# Nanobody design against a Sphingomonadaceae helix-turn-helix protein

The site on this helix-turn-helix protein from Sphingomonadaceae poses a problem of mixed chemistry. Acidic and basic side chains lie among leucines on its helices, while short glycine-containing loops expose bare backbone. A binder has to cover the nonpolar surface without burying charges or hydrogen-bonding groups that have no partner.

Target sequence: MVRYLSLDETVSETIRILAENCRRRRAALGLSQAELAERTGIAVSHTSNIENARANPTVEILDLLAGEFGCRTAALLMPMDDEPSG

Starting nanobody (VHH): QVQLQESGGGLVQAGGSLRLSCTTSGFPFGVNILSWFRQAPGEEREFVGAILVFDGDTDYADSVKGRFTISRDNAKNTFYLQMNSLKTEDTAVYYCAKIRSYSGLRYVSGVAYWGQGTQVTVSS

A model of the two together, with the target as the first chain:
Amino acid sequence: MVRYLSLDETVSETIRILAENCRRRRAALGLSQAELAERTGIAVSHTSNIENARANPTVEILDLLAGEFGCRTAALLMPMDDEPSG
Amino acid sequence: QVQLQESGGGLVQAGGSLRLSCTTSGFPFGVNILSWFRQAPGEEREFVGAILVFDGDTDYADSVKGRFTISRDNAKNTFYLQMNSLKTEDTAVYYCAKIRSYSGLRYVSGVAYWGQGTQVTVSS
């Protein structure tokens, strides 16, 4: 069963929110995608796919990302506040 | 390479206070989830508390809520555990730990790197 065909706007929106969180939080830490992948043990291609809203990662992947970002895992699935102060 | 180093342990009377420090080094992007654990003689390591640096959130074991506070020095790679109203049952070796993943912050299995520990002894 393919869940990536955008048959459900809520699923697509959540994946976009995750992508934005990961992109912004990685950038705030000054990490490249490759460096984040190294730190988390997540494949670089998977990290890239997450940030481009092309992946539906497991909760375990989200936990690893949250560990490096220093946030609750749930925060990755919620719209971020205004632009980070930085 | 990467290191966590606790300091500030010692002997203190019950009801007293003590502040532990955890200095981190060799982490190029810092330590963003830091937990404290403790181990009394003959017991397993148990969770004390954690800080999530970017959210600013803290989490504490029920046994220490209201008495212990975790904080971070804004300009330094140093974390603190302020322990107030100490009890004899707080006697243990205290460890700081860098956490690998968010869901593991309360568990020994979630620790990526341990410090060497510092002894805290609370006398009656």

Every structure and outcome here reflects a computed view of the interface, and none is a laboratory measurement. Each trial edits the baseline, meaning the best design so far.

## CDR3 and CDR2 around target Asp63 and Arg72

Trial 1 makes Tyr102Asn and Ser103Tyr in CDR3. Binder Tyr102 lies against target Arg72 and Thr73, hydrogen-bonds to Arg72 and pairs backbones with Asp63, which binder Ser103 also hydrogen-bonds. The edits seem to hurt predicted binding and are dropped. No reliable placement emerges, perhaps because asparagine cannot cover the surface the ring does.

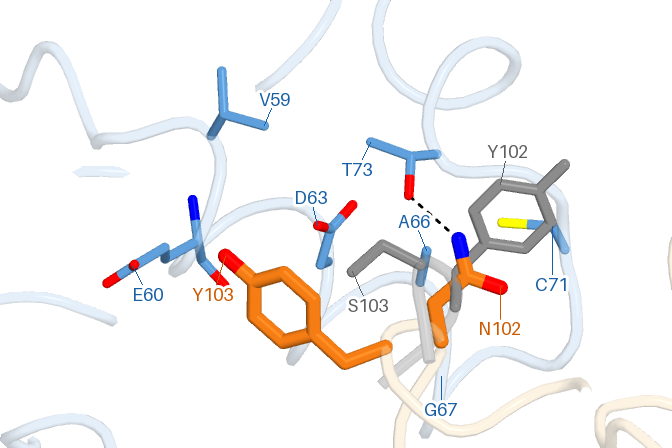
Tyr102Asn and Ser103Tyr near target Asp63 and Thr73, with old side chains gray, new ones orange and target residues blue. Dashes in these pictures mark polar contacts in a single prediction; only those that persist from model to model count as bonds in the text.

Trial 2 combines Asp57Glu in CDR2 with Ser103Tyr. The aspartate forms a salt bridge with target Arg72, and the serine bonds to target Asp63. The predicted binding verdict is worse, so the baseline stands. The docking is uncertain. Since glutamate keeps the charge, its extra length or the tyrosine's bulk may be responsible.

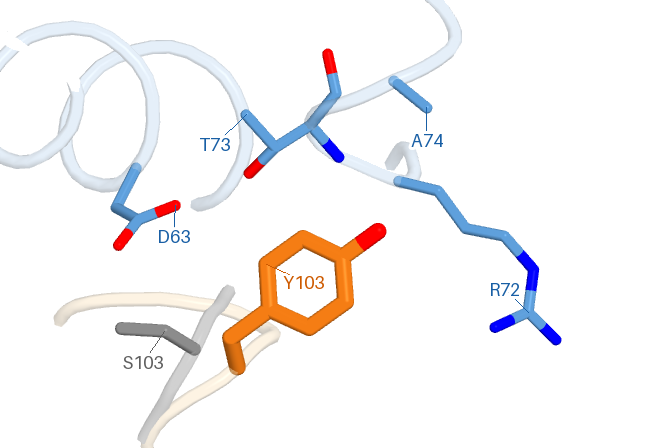
Ser103Tyr beside target Asp63, Arg72 and Thr73.

Trial 3 tries Lys98Met and Tyr102Lys. Binder Lys98 bridges to target Glu68 but sits near the like-charged Arg39, while the tyrosine covers target Arg72 and Thr73. Placed in the baseline, the pair shifts predicted binding unfavorably and is discarded. The new contacts are unresolved, but methionine cannot keep the salt bridge, and the new lysine may repel target Arg72.

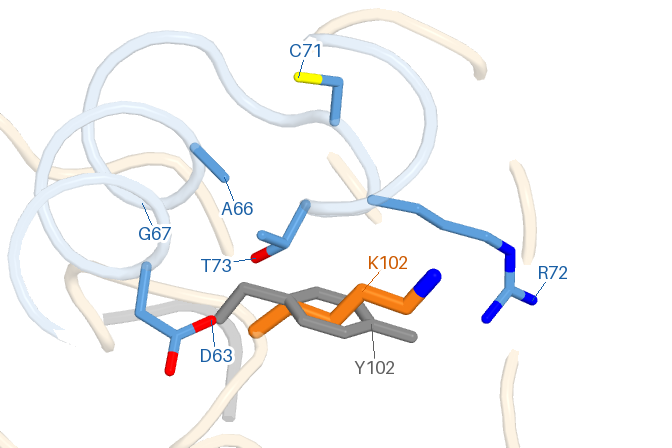
Tyr102Lys, overlaid on the earlier design's pose, near target Asp63 and Arg72.

Trial 4 makes Asp57Glu and Lys98Tyr, changing the salt-bridge partners of target Arg72 and Glu68. This seems to weaken modelled binding, and neither edit stays. The variant has no dependable pose. Removing one charge pair while lengthening the other is a plausible cause.

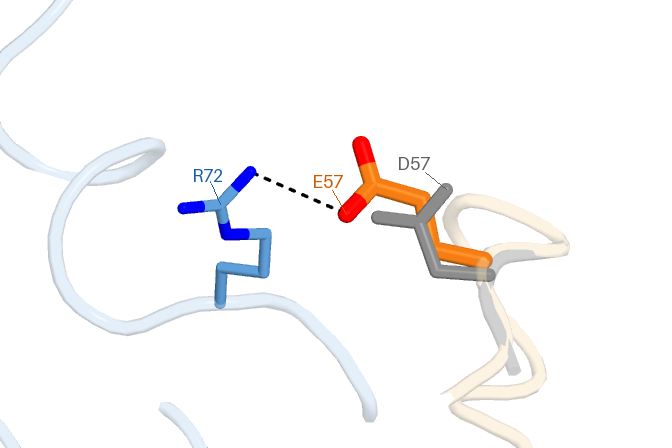
Asp57Glu beside target Arg72.

Trial 5 pairs Phe29Trp in CDR1 with Tyr102Leu. The phenylalanine rests on target Leu31, Glu35 and Arg39, and the tyrosine on target Arg72 and Thr73. The verdict on computed binding is worse, leaving the baseline unchanged. The geometry is unclear, though tryptophan may crowd its patch and leucine lacks tyrosine's flat ring and hydroxyl.

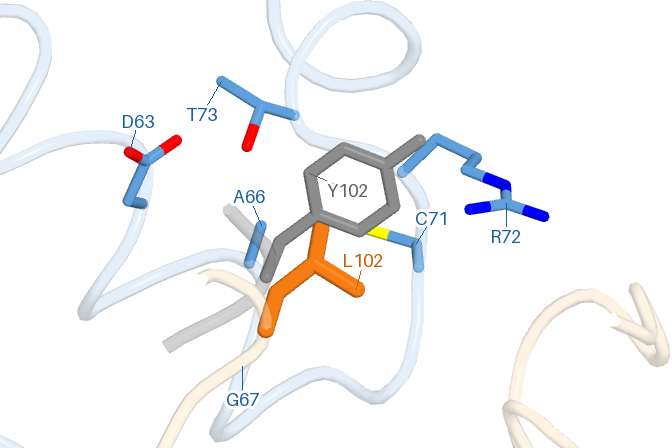
Tyr102Leu near target Asp63, Arg72 and Thr73.

Trial 6 makes Tyr102Leu and Ser103Arg, at neighboring positions that both hydrogen-bond to target Asp63. In the baseline, they move predicted binding unfavorably and are set aside. The complex is poorly defined. Arginine could in principle pair with that aspartate, but any such benefit appears insufficient here.

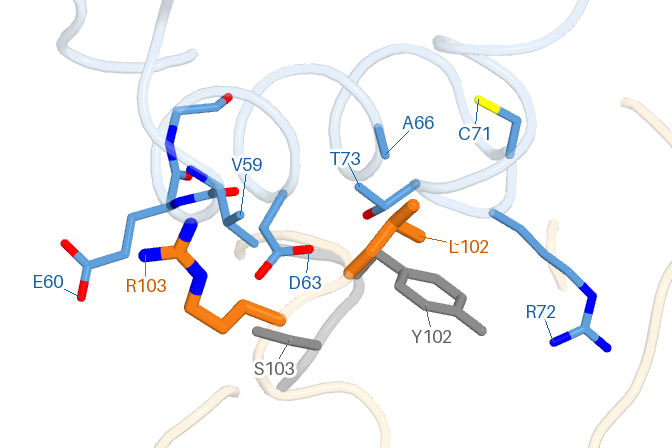
Tyr102Leu and Ser103Arg, overlaid on the earlier pose, near target Glu60, Asp63 and Arg72.

## CDR2 along the target's Gly70 loop

Trial 7 introduces Leu52Trp and Asp57Gln. The leucine lies along target Gly70, Cys71 and Arg72, and the aspartate pairs with that arginine. The combination seems to hurt predicted binding and is not kept. No trustworthy arrangement results. Tryptophan may be too large so near the target backbone, and glutamine gives up the charge.

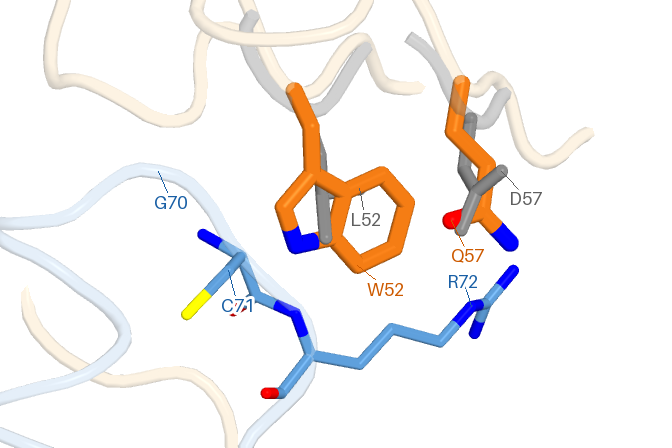
Leu52Trp and Asp57Gln, overlaid on the earlier pose, against target Gly70, Cys71 and Arg72.

Trial 8 makes Phe54Tyr and Asp55Gln. Both original residues bond backbone to backbone with target Gly70. The ring also touches target Leu29, while the aspartate meets target Cys71 and the Arg72 backbone. The predicted binding verdict is worse, and both edits are dropped. Placement is uncertain, but a hydroxyl near nonpolar surface or a missing acid near arginines could be costly.

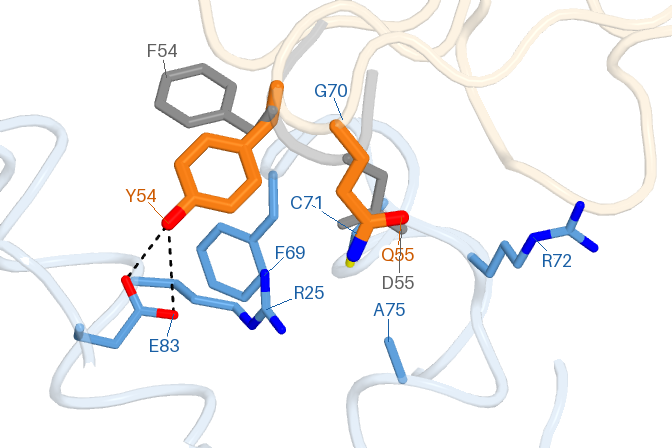
Phe54Tyr and Asp55Gln near target Arg25, Gly70 and Arg72.

## CDR1 and its neighboring loops, from target Leu31 to Arg72

Trial 9 makes Phe29Asn and Ile33Met in CDR1. The phenylalanine contacts target Leu31, Glu35 and Arg39, and the isoleucine covers target Gly67 and Gly70. Placed in the baseline, the edits shift predicted binding very favorably, and this variant becomes the baseline. Binder Asn29 retains only the contact with target Leu31, while binder Met33 covers the same glycines. Taking a ring off a charged patch may help, as may a flexible chain over bare backbone, but the trial cannot separate the two.

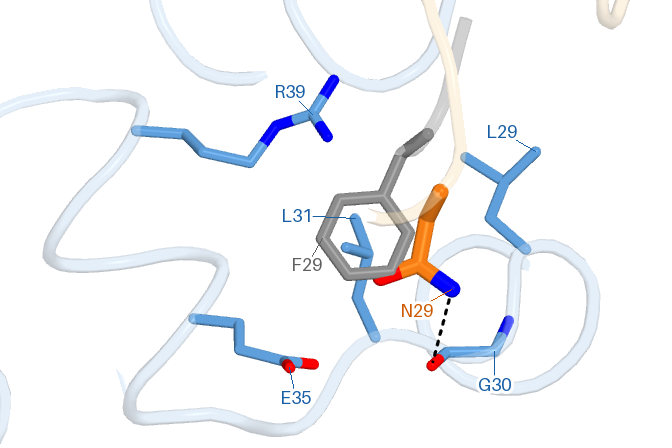
Phe29Asn near target Leu31, Glu35 and Arg39.

Trial 10 tries Asn29Leu and Tyr102Leu. The asparagine touches target Leu31, and the tyrosine still engages target Asp63, Arg72 and Thr73. The pair seems to hurt predicted binding badly and is discarded. No clear pose remains. Tyr102Leu has now fared poorly with three different partners, which suggests that the tyrosine matters.

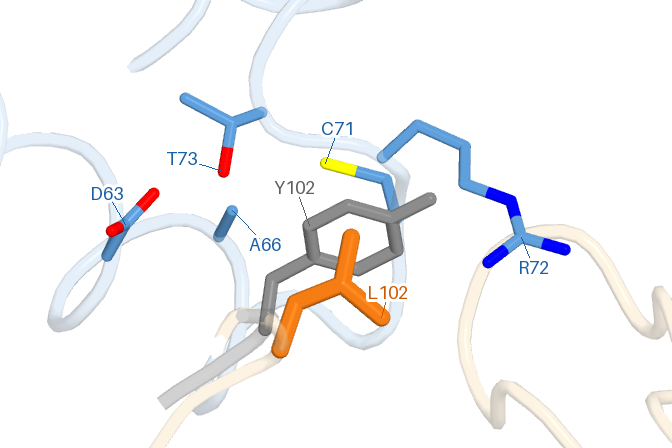
Tyr102Leu among target Asp63, Ala66, Arg72 and Thr73.

Trial 11 combines Leu52Gln with Arg100Phe. The leucine lines the target loop from Gly70 to Arg72, and the CDR3 arginine leans on target Leu64. The verdict on modelled binding is far worse, so the baseline holds. Contacts cannot be assigned reliably. A polar amide may suit the leucine's niche poorly, or a rigid ring may not fit where arginine bends.

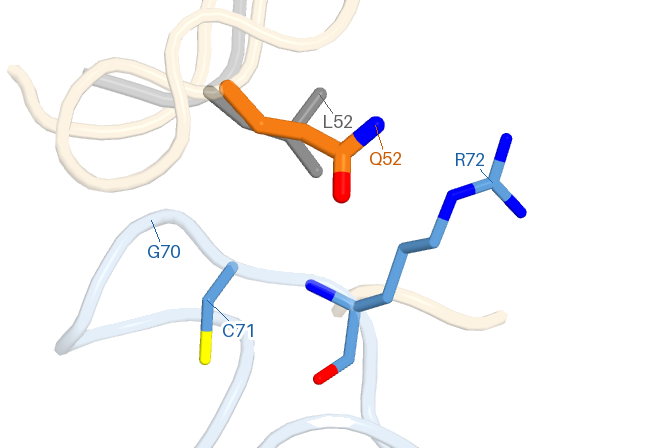
Leu52Gln beside target Gly70, Cys71 and Arg72.

Trial 12 makes Asn29Arg and Asp55Glu. The asparagine touches target Leu31, and in this baseline the aspartate bridges to target Arg25 as well as holding the Gly70 loop. The edits leave predicted binding about where it was and are not adopted. Binder Arg29 contacts target Leu29 and Gly30, bonding to the former's backbone. Binder Glu55 meets target Cys71 and Arg72 but loses the Arg25 bridge and Gly70 bond, and binder Phe54 leaves target Ala28. Gains and losses may cancel.

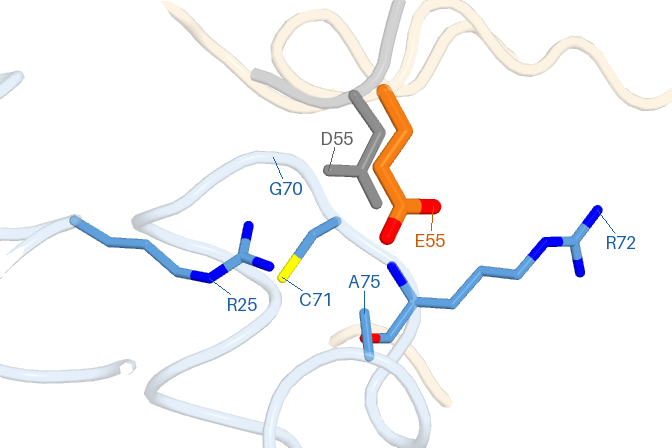
Asp55Glu near target Arg25, Gly70, Cys71 and Arg72.

Trial 13 tests Asp57Tyr and Ser101Arg. The aspartate pairs with target Arg72, and the serine sits against target Asp63 and Leu64. The change seems to weaken computed binding and is dropped. Binder Arg101 keeps the serine's contacts, while binder Tyr57 touches target Arg72 without a salt bridge. Binder Asp55 switches from target Arg25 to Arg72, binder Tyr102 loses its hydrogen bond to Arg72, and binder Phe54 leaves target Ala28. Disturbed charge pairing is a likely cost.

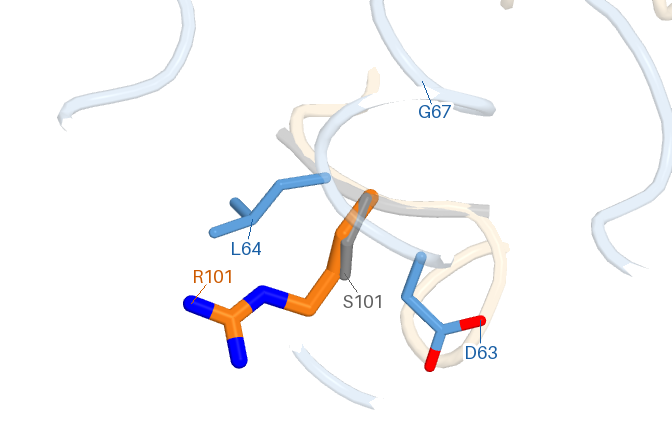
Ser101Arg near target Asp63, Leu64 and Gly67.

Trial 14 makes Asn29Glu and Tyr102Ser, replacing the amide at target Leu31 and the ring at target Arg72 and Thr73. The predicted binding verdict is much worse, and neither edit is retained. The binder's position is unresolved. Serine probably cannot fill the ring's space, and glutamate may be repelled by target Glu35.

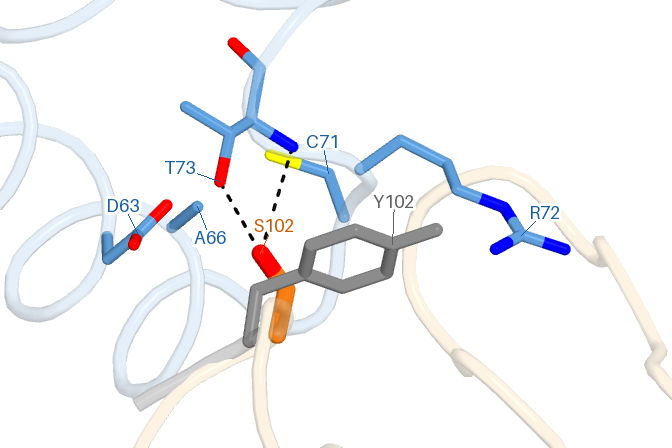
Tyr102Ser near target Asp63, Arg72 and Thr73.

Trial 15 introduces Asn32Asp and Asp57Pro. The asparagine hydrogen-bonds to the backbone of target Glu68, and the aspartate bridges to target Arg72. Put into the baseline, the edits shift predicted binding sharply downward and are rejected. No credible docking emerges. An acid near that glutamate may be unfavorable, while proline removes a charge and may distort CDR2.

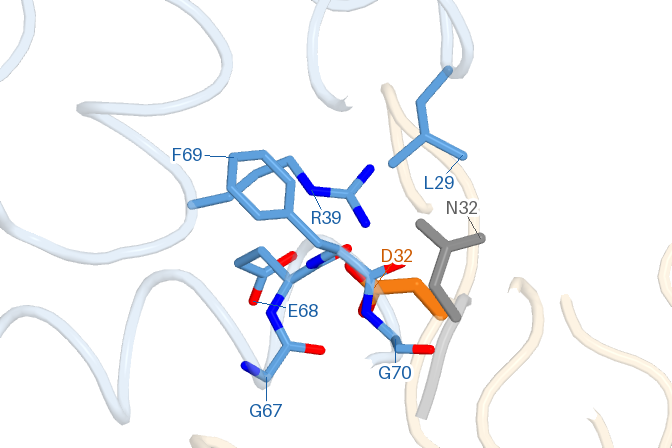
Asn32Asp, overlaid on the earlier pose, near target Arg39, Glu68 and Phe69.

Trial 16 makes Arg100Lys and Ser103Phe. The arginine contacts target Leu64, and the serine bonds to target Asp63. Together they seem to hurt modelled binding, so the baseline stays. Binder Lys100 only grazes target Asp63, Leu64 and Gly67. Binder Phe103 rests on target Asp63 and Thr73 and bonds to Asp63 through its backbone, and binder Ser101 and Tyr102 gain bonds to that aspartate. These gains do not explain the decline, though looser contact at binder position 100 might contribute.

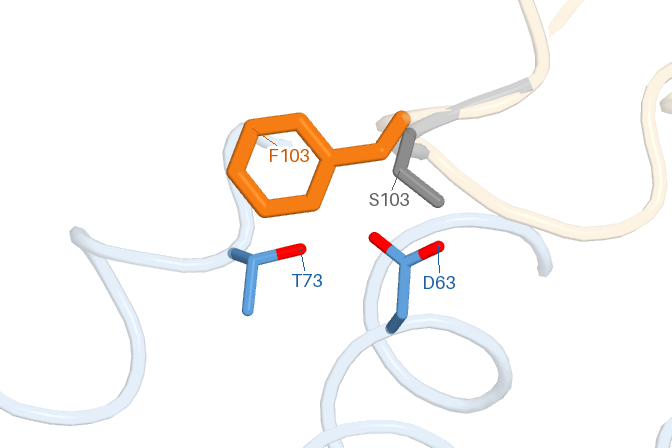
Ser103Phe beside target Asp63 and Thr73.

Trial 17 pairs Met33Lys with Asp57Trp. The methionine covers target Gly67 and Gly70, and the aspartate partners target Arg72. The verdict on computed binding is far worse, and both edits are discarded. The interface is too uncertain to read, but lysine may bury an unpaired charge, and tryptophan cannot form the salt bridge.

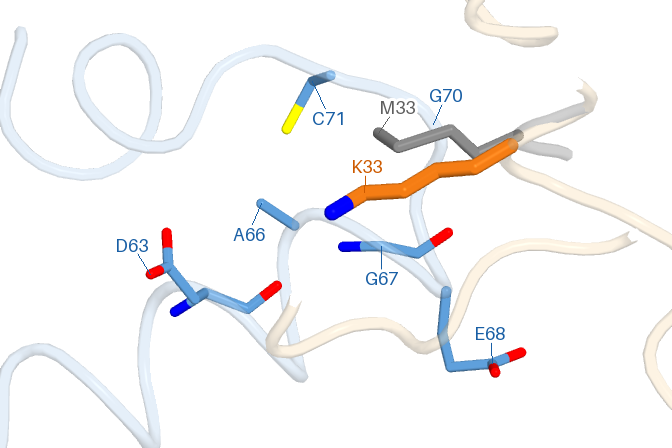
Met33Lys, overlaid on the earlier pose, near target Gly67, Glu68 and Gly70.

## The edge at target Arg39 and the flanks of CDR3

Trial 18 makes Pro28Thr and Ile99Thr. The proline's backbone hydrogen-bonds to target Arg39, and the isoleucine just brushes target Gly67. Placed in the baseline, the pair shifts predicted binding favorably and is carried forward. Binder Thr28 keeps the bond, while binder Thr99 has no lasting target contact. Binder Phe27 and Tyr102 gain contact with target Arg39 and Ala66 respectively, and the binder Ser103 backbone bonds to target Asp63. Meanwhile binder Asn29 leaves target Leu31, binder Met33 leaves target Gly70, and binder Tyr102 loses its bond to target Arg72. The loops may be settling differently, with neither edit isolated as the cause.

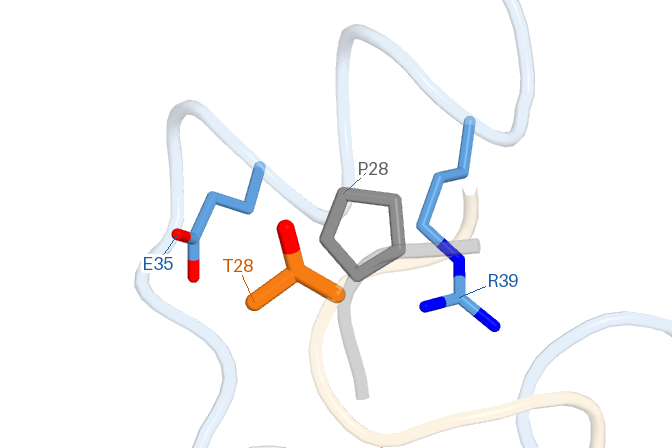
Pro28Thr near target Glu35 and Arg39.

Trial 19 makes Thr99Ala and Leu105Phe, at CDR3 positions with no persistent hold on the target. The edits seem to help predicted binding, and both join the baseline. Neither new side chain engages the target steadily. Binder Asn32 gains contact with target Phe69 and binder Tyr102 with target Cys71, while the backbone bond from binder Ser103 to target Asp63 disappears. The benefit is presumably indirect, perhaps through the shape of CDR3.

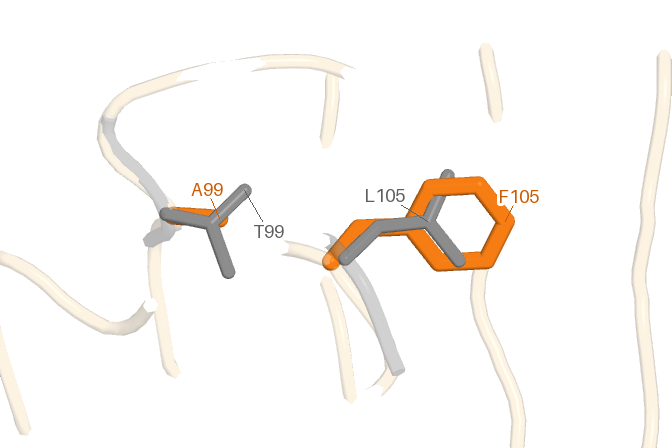
Thr99Ala and Leu105Phe, with no target residue close enough to be drawn.

## The whole interface

The best design is the variant from trial 19, carrying Pro28Thr, Phe29Asn, Ile33Met, Ile99Ala and Leu105Phe relative to the start. Its predicted binding is far better than the starting nanobody's, and its interface is modelled with confidence.

Final sequence: QVQLQESGGGLVQAGGSLRLSCTTSGFTNGVNMLSWFRQAPGEEREFVGAILVFDGDTDYADSVKGRFTISRDNAKNTFYLQMNSLKTEDTAVYYCAKARSYSGFRYVSGVAYWGQGTQVTVSS

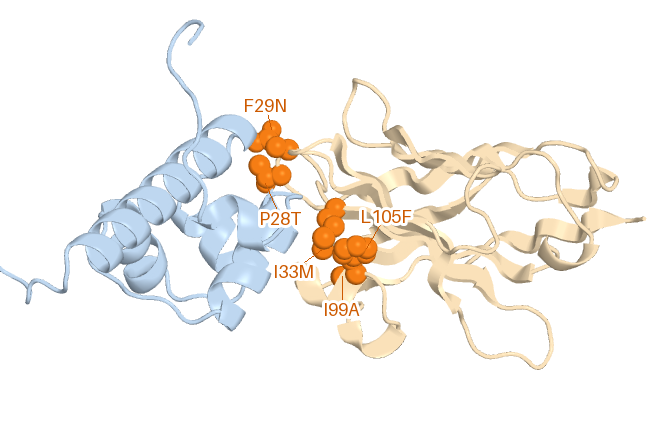
The final complex, with the target pale blue, the binder pale orange and side chains that differ from the start as orange spheres.

The predictions favor a binder that follows the target backbone from Asp63 to Thr73 and pairs with the charges around it. Binder Tyr102 supplies a ring over target Ala66, Cys71, Arg72 and Thr73. Nonpolar binder Leu52 and Phe54 cover target Gly70, with the phenylalanine extending to target Ala28 and Leu29. Binder Asp55, Asp57 and Lys98 form salt bridges with target Arg25, Arg72 and Glu68 respectively, and small serines at binder positions 101 and 103 sit beside target Asp63. In CDR1, the favored design uses neutral amides at positions 29 and 32 to bond to target backbone, with methionine at 33 over target Gly67.

Because edits come in pairs, each single-position preference is an inference. The predictions disfavor every tested variant that replaces binder Tyr102, Asp57, Leu52, Lys98 or Arg100, or that puts a large side chain at binder position 103. They favor preserving those residues while adjusting CDR1 and the CDR3 positions just outside the contact surface.